Designing a nanobody against a Streptomyces HEPN domain protein

The target is a SAV-6107-like HEPN domain-containing protein from Streptomyces, possibly just one domain of it. Its binding site is largely helical and mixes aromatic, aliphatic and charged side chains.

Target sequence: MITTQSHRRLNRAQIRTDLCKAVDAYVLIPPIHETARLIARLTRHLTGLIRLTERQAAACAPESVDRWMRLASLERARVALGKRPEPDAEGAADHALTLYWALFELIDYLRDPT

Starting binder, a 123-residue nanobody: EVQLVESGGGLVQPGGSLTLSCAASGFISSESASAWYRQAPGKKRELVAYIAFNGYTNYMDSVKGRFTISRDNAKNSVYLQMNSLRAEDTAVYYCAKITMPRPWDGGKRYTYWGQGTLVTVSS

Folding the sequences together gives this model.
């Protein structure tokens, strides 16, 4: 029987694949429409990881290092989401990297739920 | 000061092999991509292969299966193994390091370049 853990592993695999594609976009600077589709997926992944990380932070003991670390990572992730890239291929490539770093930081919290 | 020094270029017959090396000195963030580019006379410089800090690699289509990028972090070095060389592989090959700045640190894309090493595949 498929469990929540099996669903999360499939989700992690897709996030890891799109993280690799974000590095490709940053290095190769492909046409903007290709990168725009990737950005939409990265943004969806990041929104999901933000919700998960918020739940973890709420479950951490007040004033704990684990809570503080998660809140700091969340602030950085929200800044990344709020950025408005230049509307050209290079701006989109740079934004893909911005989202990459936010996802890269939050994806580690999937391995260490509190 | 960051310096990238390529070596290993030369003259080789079609079907032959070469290994290019790139040694880096000075400080570059470990969170970067290392790349090989090439430029043939009268053509634009093109990306050949890269390896990101986390080990992810990618290649241009025409070299897949023939070229392999690798690195040795302890030696701060990156390598390009070139097998089954063809006349169209003739170019000056450049090592590059491409910064991958975090958005909250205020950094921007910057590329450090080596001086290049000539590879000639003589038919």

Numbering runs sequentially along each chain and follows no antibody scheme. All structures and binding effects come from computer modelling, not measurement.

1. Q: Could you tell me whether A33P, Y56R and I98L improve the starting binder's affinity? A: No, predicted affinity drops sharply. Binder Tyr56, in CDR2, lies against target Cys20 and Asp24 and hydrogen-bonds to the latter, while binder Ala33 and Ile98 only graze the target. The variant cannot be placed reliably, and no single replacement can be blamed. The start remains the running best.

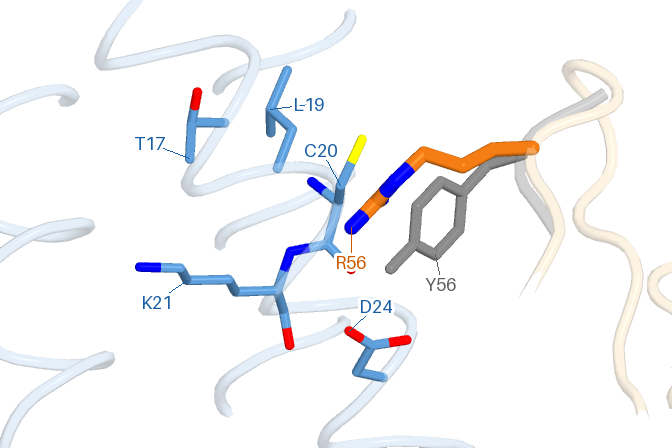
Y56R is overlaid on the earlier pose near target Cys20, Lys21 and Asp24, with the old side chain gray, the new one orange and target residues blue. In every panel, a dashed line is a polar contact in that particular model; the text follows the consensus of the predictions, so the two can differ.

2. Q: Suppose we introduce E31L, F53W and N54T. What happens to binding? A: Predicted binding decreases greatly. Binder Glu31 touches target Trp101, while binder Phe53 rests on the target's aromatic patch of Tyr100, Trp101 and Phe104. Binder Asn54 scarcely reaches that patch. A bulkier tryptophan may fit poorly, but there is no dependable pose to confirm it.

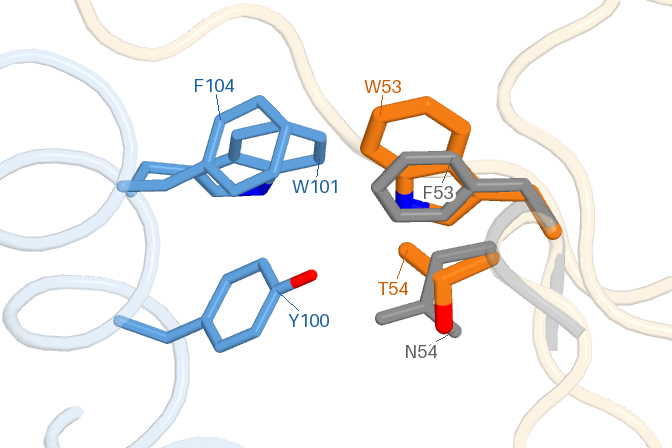
F53W and N54T are overlaid on the earlier pose beside target Tyr100, Trp101 and Phe104.

3. Q: If we make R102M, do we lose affinity? A: Yes, predicted affinity falls steeply. Binder Arg102, in CDR3, lies against target Trp101, and with methionine the binding mode becomes uncertain. One plausible reason is the lost attraction between a positive charge and an aromatic ring.

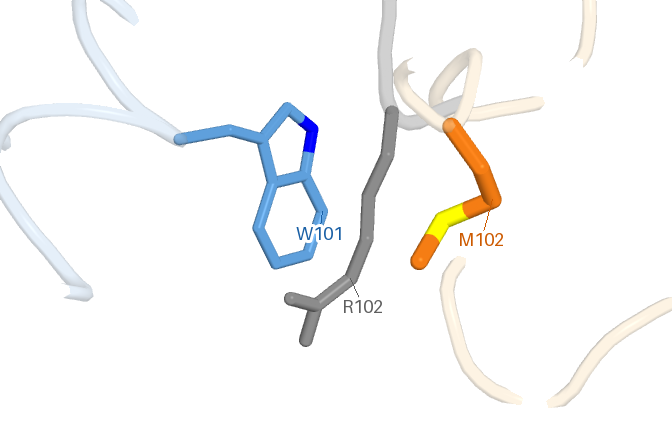
R102M is shown with target Trp101.

4. Q: Will the target be bound less tightly after Y50I, M100G and P103L? A: Yes, much less tightly in the model. Binder Tyr50 hydrogen-bonds to target Asp24, binder Met100 covers target Val23, Tyr26 and Leu97, and binder Pro103 meets target Lys83, Thr98 and Trp101. No trustworthy pose emerges afterward. Losing the tyrosine hydroxyl or methionine's hydrophobic bulk could contribute.

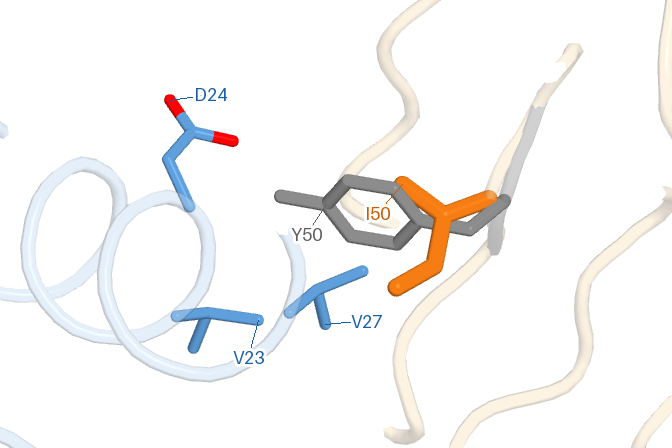
Y50I is overlaid on the earlier pose beside target Val23, Asp24 and Val27.

5. Q: Following E31Y, F53M and Y56L, how does the binder compare with the running best? A: It is predicted to bind far worse. Binder Tyr31 still touches target Trp101, but position 53 loses target Phe104 and position 56 loses target Asp24. Either loss may matter.

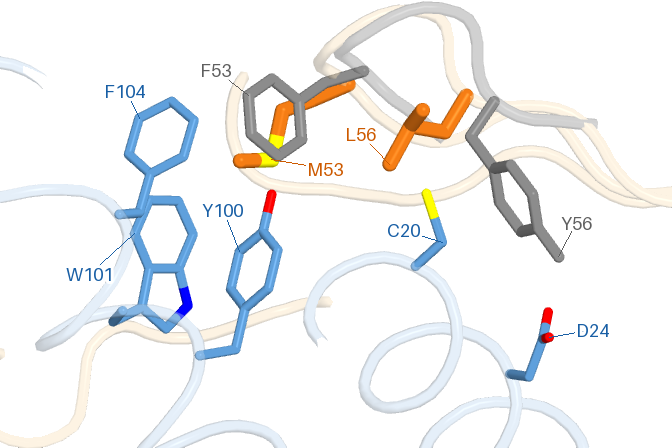
F53M and Y56L are shown with target Cys20, Asp24, Tyr100, Trp101 and Phe104.

6. Q: Could you tell me whether G106D improves affinity? A: No, computed affinity drops sharply. Neither residue at this CDR3 position makes a lasting target contact, yet binder Met100 loses its backbone hydrogen bond to target Trp101. Glycine may permit a loop shape that aspartate disturbs.

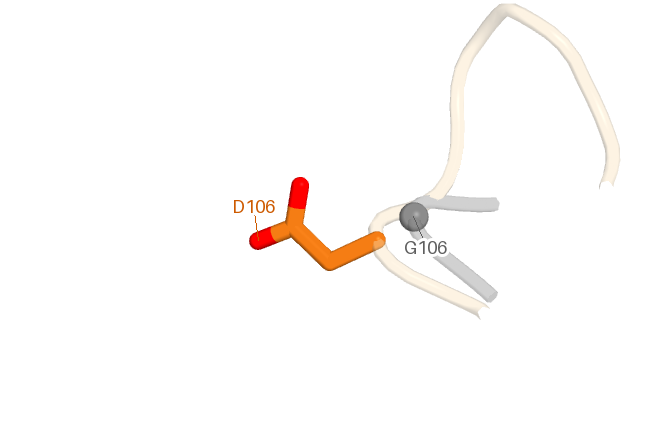
G106D is shown with no target residue close enough to draw.

7. Q: Suppose we introduce Y56F, N58D and R102S. What happens to binding? A: Predicted binding decreases. Binder positions 56 and 58 stop hydrogen-bonding to target Asp24 and, in a shifted pose, touch target Arg16 and Cys20 respectively. Binder Ser102 still meets target Trp101. Binder Tyr37 takes over from Tyr50 at target Asp24, apparently without making up the loss.

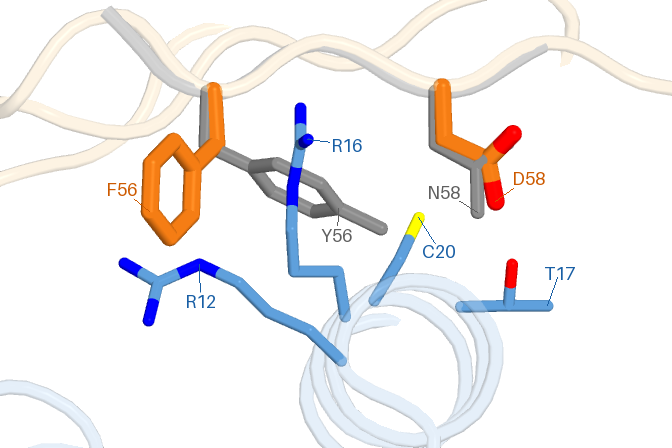
Y56F and N58D appear near target Arg16 and Cys20, with the old binder overlaid on the new pose.

8. Q: If we make Y50N, M100I and R109W, do we lose affinity? A: Yes, modelled affinity falls heavily. The pose shifts, with binder position 50 leaving target Asp24 for the Cys20 backbone and binder Ile100 touching only target Trp101. Binder Trp109 hydrogen-bonds to target Asp94 but cannot reproduce arginine's salt bridges to target Glu90 and Asp94. These effects cannot be separated here.

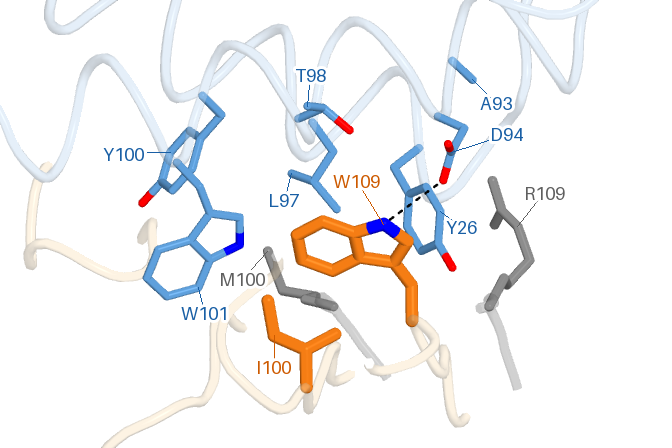
R109W and M100I are shown with target Tyr26, Asp94, Leu97 and Trp101.

9. Q: Will the target be bound less tightly after F53R and N58G? A: Yes, the prediction is less tightly. Neither new residue holds a contact, so binder position 53 gives up the aromatic patch and position 58 its bond to target Asp24. Added contact between binder Met100 and target Trp101 seems insufficient to compensate.

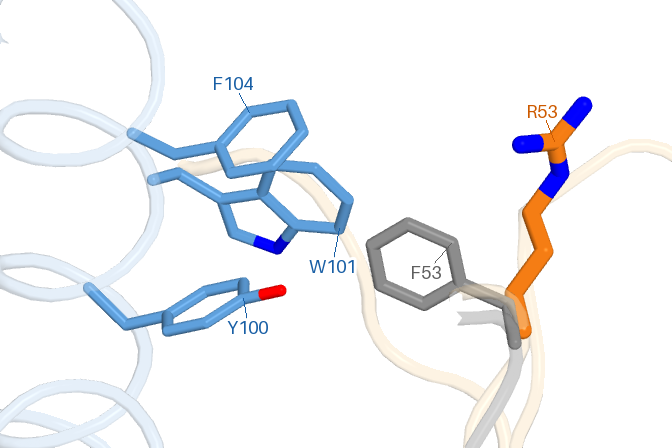
F53R is shown with target Tyr100, Trp101 and Phe104.

10. Q: Following Y56T, how does the binder compare with the running best? A: It is expected to bind far worse. The binder adopts a different pose, with Thr56 making no stable contact. Threonine has a hydroxyl but is probably too short to reach target Cys20 and Asp24 as tyrosine does.

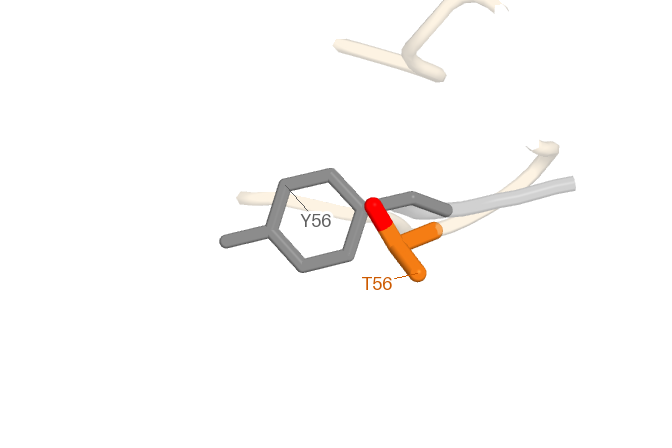
Y56T is shown with the old binder overlaid on the new pose and no target residue near enough to draw.

11. Q: Could you tell me whether Y56F, T99S and M100Y improve affinity? A: No, predicted affinity drops greatly. Phenylalanine lacks the hydroxyl that bonds to target Asp24, and a rigid ring may suit the target's Val23, Tyr26 and Leu97 less well than flexible methionine. Binder Thr99 bonds to target Tyr26 through its backbone, as serine could. Without a reliable pose, the cause stays open.

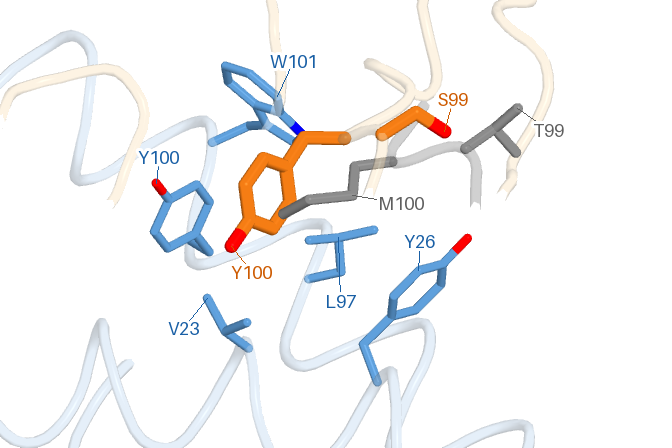
M100Y and T99S are shown with target Val23, Tyr26, Leu97 and Trp101.

12. Q: Suppose we introduce F53R, R102E and R109I. What happens to binding? A: Computed binding decreases sharply, and the variant finds no convincing placement. The replacements take a ring off the aromatic patch, reverse the charge beside target Trp101 and remove the partner of target Glu90 and Asp94. Any of these could hurt.

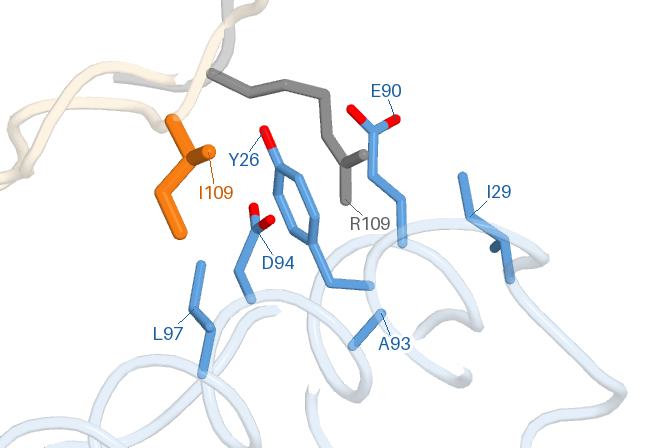
R109I is shown with target Tyr26, Ile29, Glu90 and Asp94.

13. Q: If we make A52L, Y56F and R102Y, do we lose affinity? A: Yes, predicted affinity falls a long way. Binder Leu52 meets target Val23 more fully than alanine, and binder Tyr102 stays against target Trp101, but binder Phe56 loses target Asp24. Binder Phe53 also leaves target Tyr100, and binder Pro101 loses its backbone bond to target Trp101, suggesting a wider disturbance.

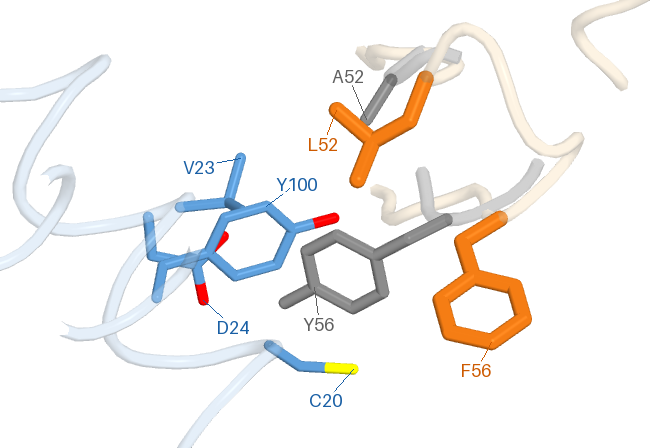
Y56F and A52L are shown with target Cys20, Val23, Asp24 and Tyr100.

14. Q: Will the target be bound less tightly after Y56L alone? A: Yes, far less tightly in the model. Leucine touches target Cys20 and Val23 but loses tyrosine's packing and hydrogen bond with target Asp24. Hydrophobic contact alone seems inadequate here. The running best is still the start.

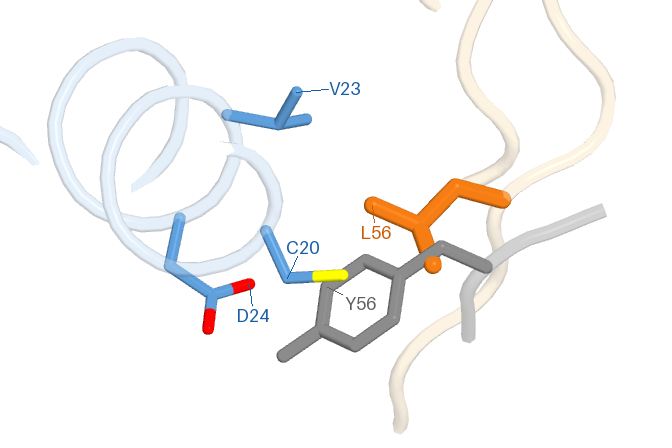
Y56L is shown with target Cys20, Val23 and Asp24.

15. Q: Following P103Y and Y110K, how does the binder compare with the running best? A: It is predicted to bind better, and both replacements carry forward. Binder Tyr103 gives up proline's backbone bond to target Lys83 but keeps its packing partners, adds target Arg76, Ala80 and Ala102, and hydrogen-bonds to the Arg76 backbone. Binder position 110 makes no persistent contact before or after. The ring's wider reach is the likelier explanation, though this round does not isolate it.

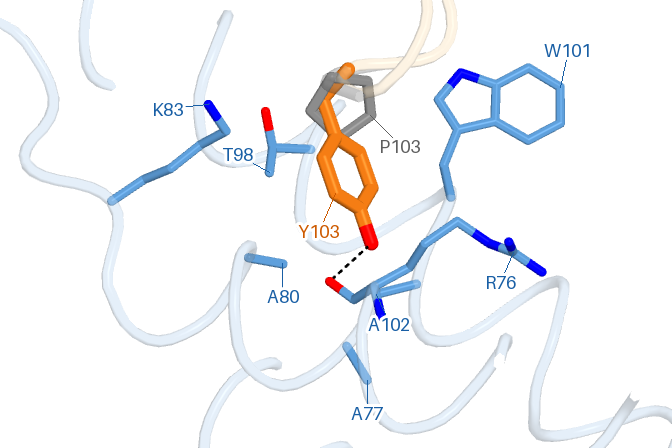
P103Y is shown with target Arg76, Ala80, Lys83, Thr98, Trp101 and Ala102.

16. Q: Could you tell me whether A52N improves affinity? A: Yes, predicted affinity improves, and the replacement joins the running best. Binder Ala52, in CDR2, only brushes target Val23, whereas asparagine sits against it. Leucine also makes that contact in round 13, amid other replacements, so asparagine's polarity may matter as well as its reach.

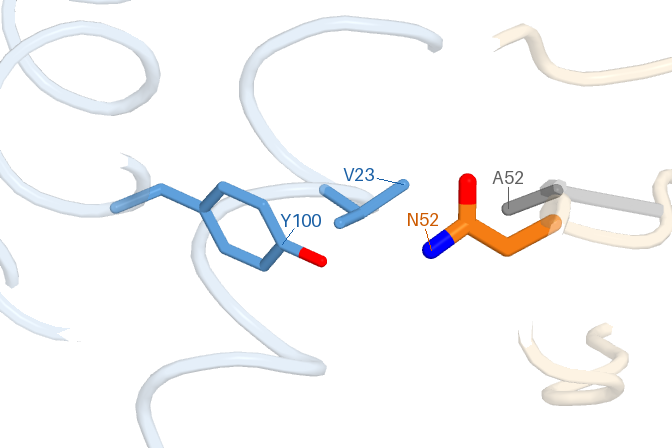
A52N is shown with target Val23 and Tyr100.

17. Q: Suppose we introduce W104Y. What happens to binding? A: Predicted binding stays roughly put, and the running best is unchanged. Binder Trp104, in CDR3, touches target Arg76, Trp101 and Glu105, while tyrosine keeps only Arg76. The larger ring's extra contacts appear dispensable.

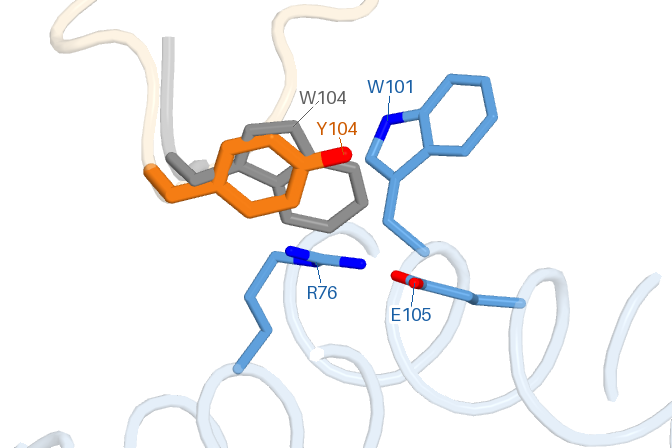
W104Y is shown with target Arg76, Trp101 and Glu105.

18. Q: If we make R109I alone, do we lose affinity? A: Yes, computed affinity falls steeply, so the replacement is dropped. Binder Arg109 forms a salt bridge with target Asp94 and hydrogen-bonds to the backbone of target Tyr26. Isoleucine instead lies against target Val23, Tyr26 and Leu97 in a shifted pose, suggesting that arginine's polar bonds help position the binder.

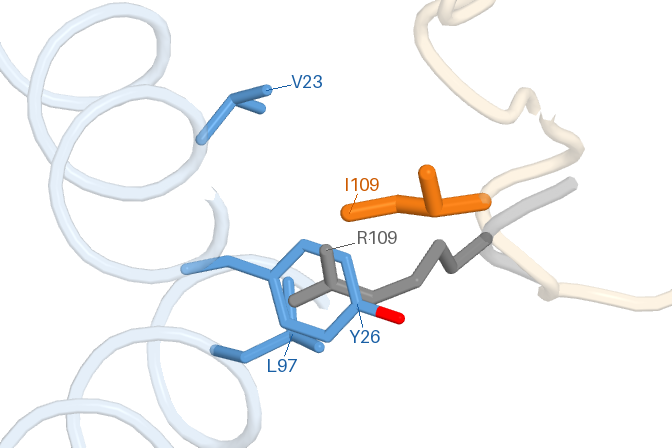
R109I appears near target Val23, Tyr26 and Leu97, with the old binder overlaid on the new pose.

19. Q: Will the target be bound less tightly after A33V, N54D and W104Y? A: No, the prediction is more tightly, and all three are kept. Binder Val33, in CDR1, rests against target Val27, which alanine hardly reaches. Binder position 54 still only skims target Tyr100, and binder Tyr104 again keeps only target Arg76. Elsewhere, binder Asn52 gains a hydrogen bond to target Tyr100, and binder Tyr56 replaces Tyr50 and Met100 against target Val23. Since W104Y alone is about neutral, the gain probably involves A33V, N54D or the combination.

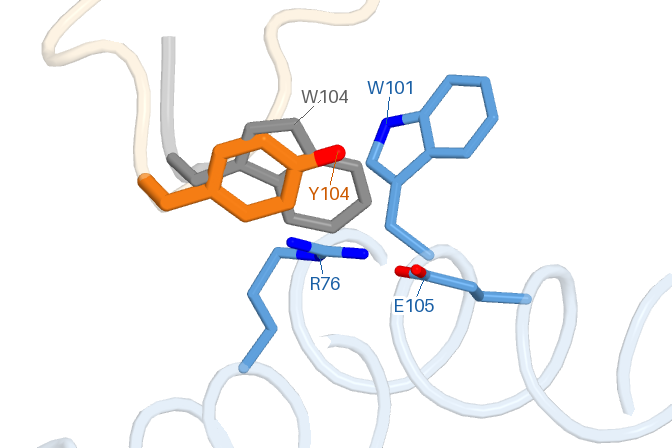
W104Y is shown beside target Arg76, Trp101 and Glu105.

The overall best design comes from round 19 and carries A33V, A52N, N54D, P103Y, W104Y and Y110K. It is predicted to bind far better than the start, with a confidently modelled interface.

Final sequence: EVQLVESGGGLVQPGGSLTLSCAASGFISSESVSAWYRQAPGKKRELVAYINFDGYTNYMDSVKGRFTISRDNAKNSVYLQMNSLRAEDTAVYYCAKITMPRYYDGGKRKTYWGQGTLVTVSS

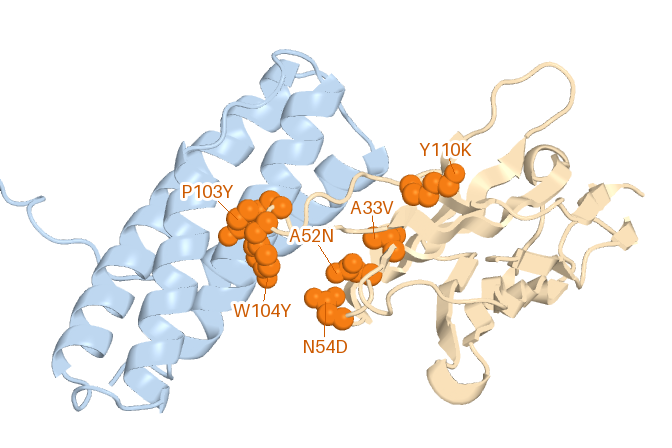
The whole final complex shows the target in pale blue, the binder in pale orange and side chains that differ from the start as orange spheres.

The predictions favor a binder that surrounds target Asp24 with hydrogen-bond donors, here Tyr50, Tyr56 and Asn58, and pairs Arg109 with target Asp94. They favor binder Phe53 on the aromatic patch, flexible, hydrophobic Met100 against target Tyr26 and Leu97, and binder Arg102 beside target Trp101. Among these, single replacements directly support binder Tyr56, Arg102 and Arg109, while the rest are inferred from combinations.

Predicted gains accompany fuller contact around that core: asparagine at binder position 52 and, less certainly, tyrosine at 103 and valine at 33. Binder position 104 accepts tryptophan or tyrosine. The predictions argue against shortening binder Tyr56 or removing its hydroxyl, exchanging either arginine for a hydrophobic residue, and putting aspartate in place of binder Gly106, which may shape CDR3 without steadily touching the target.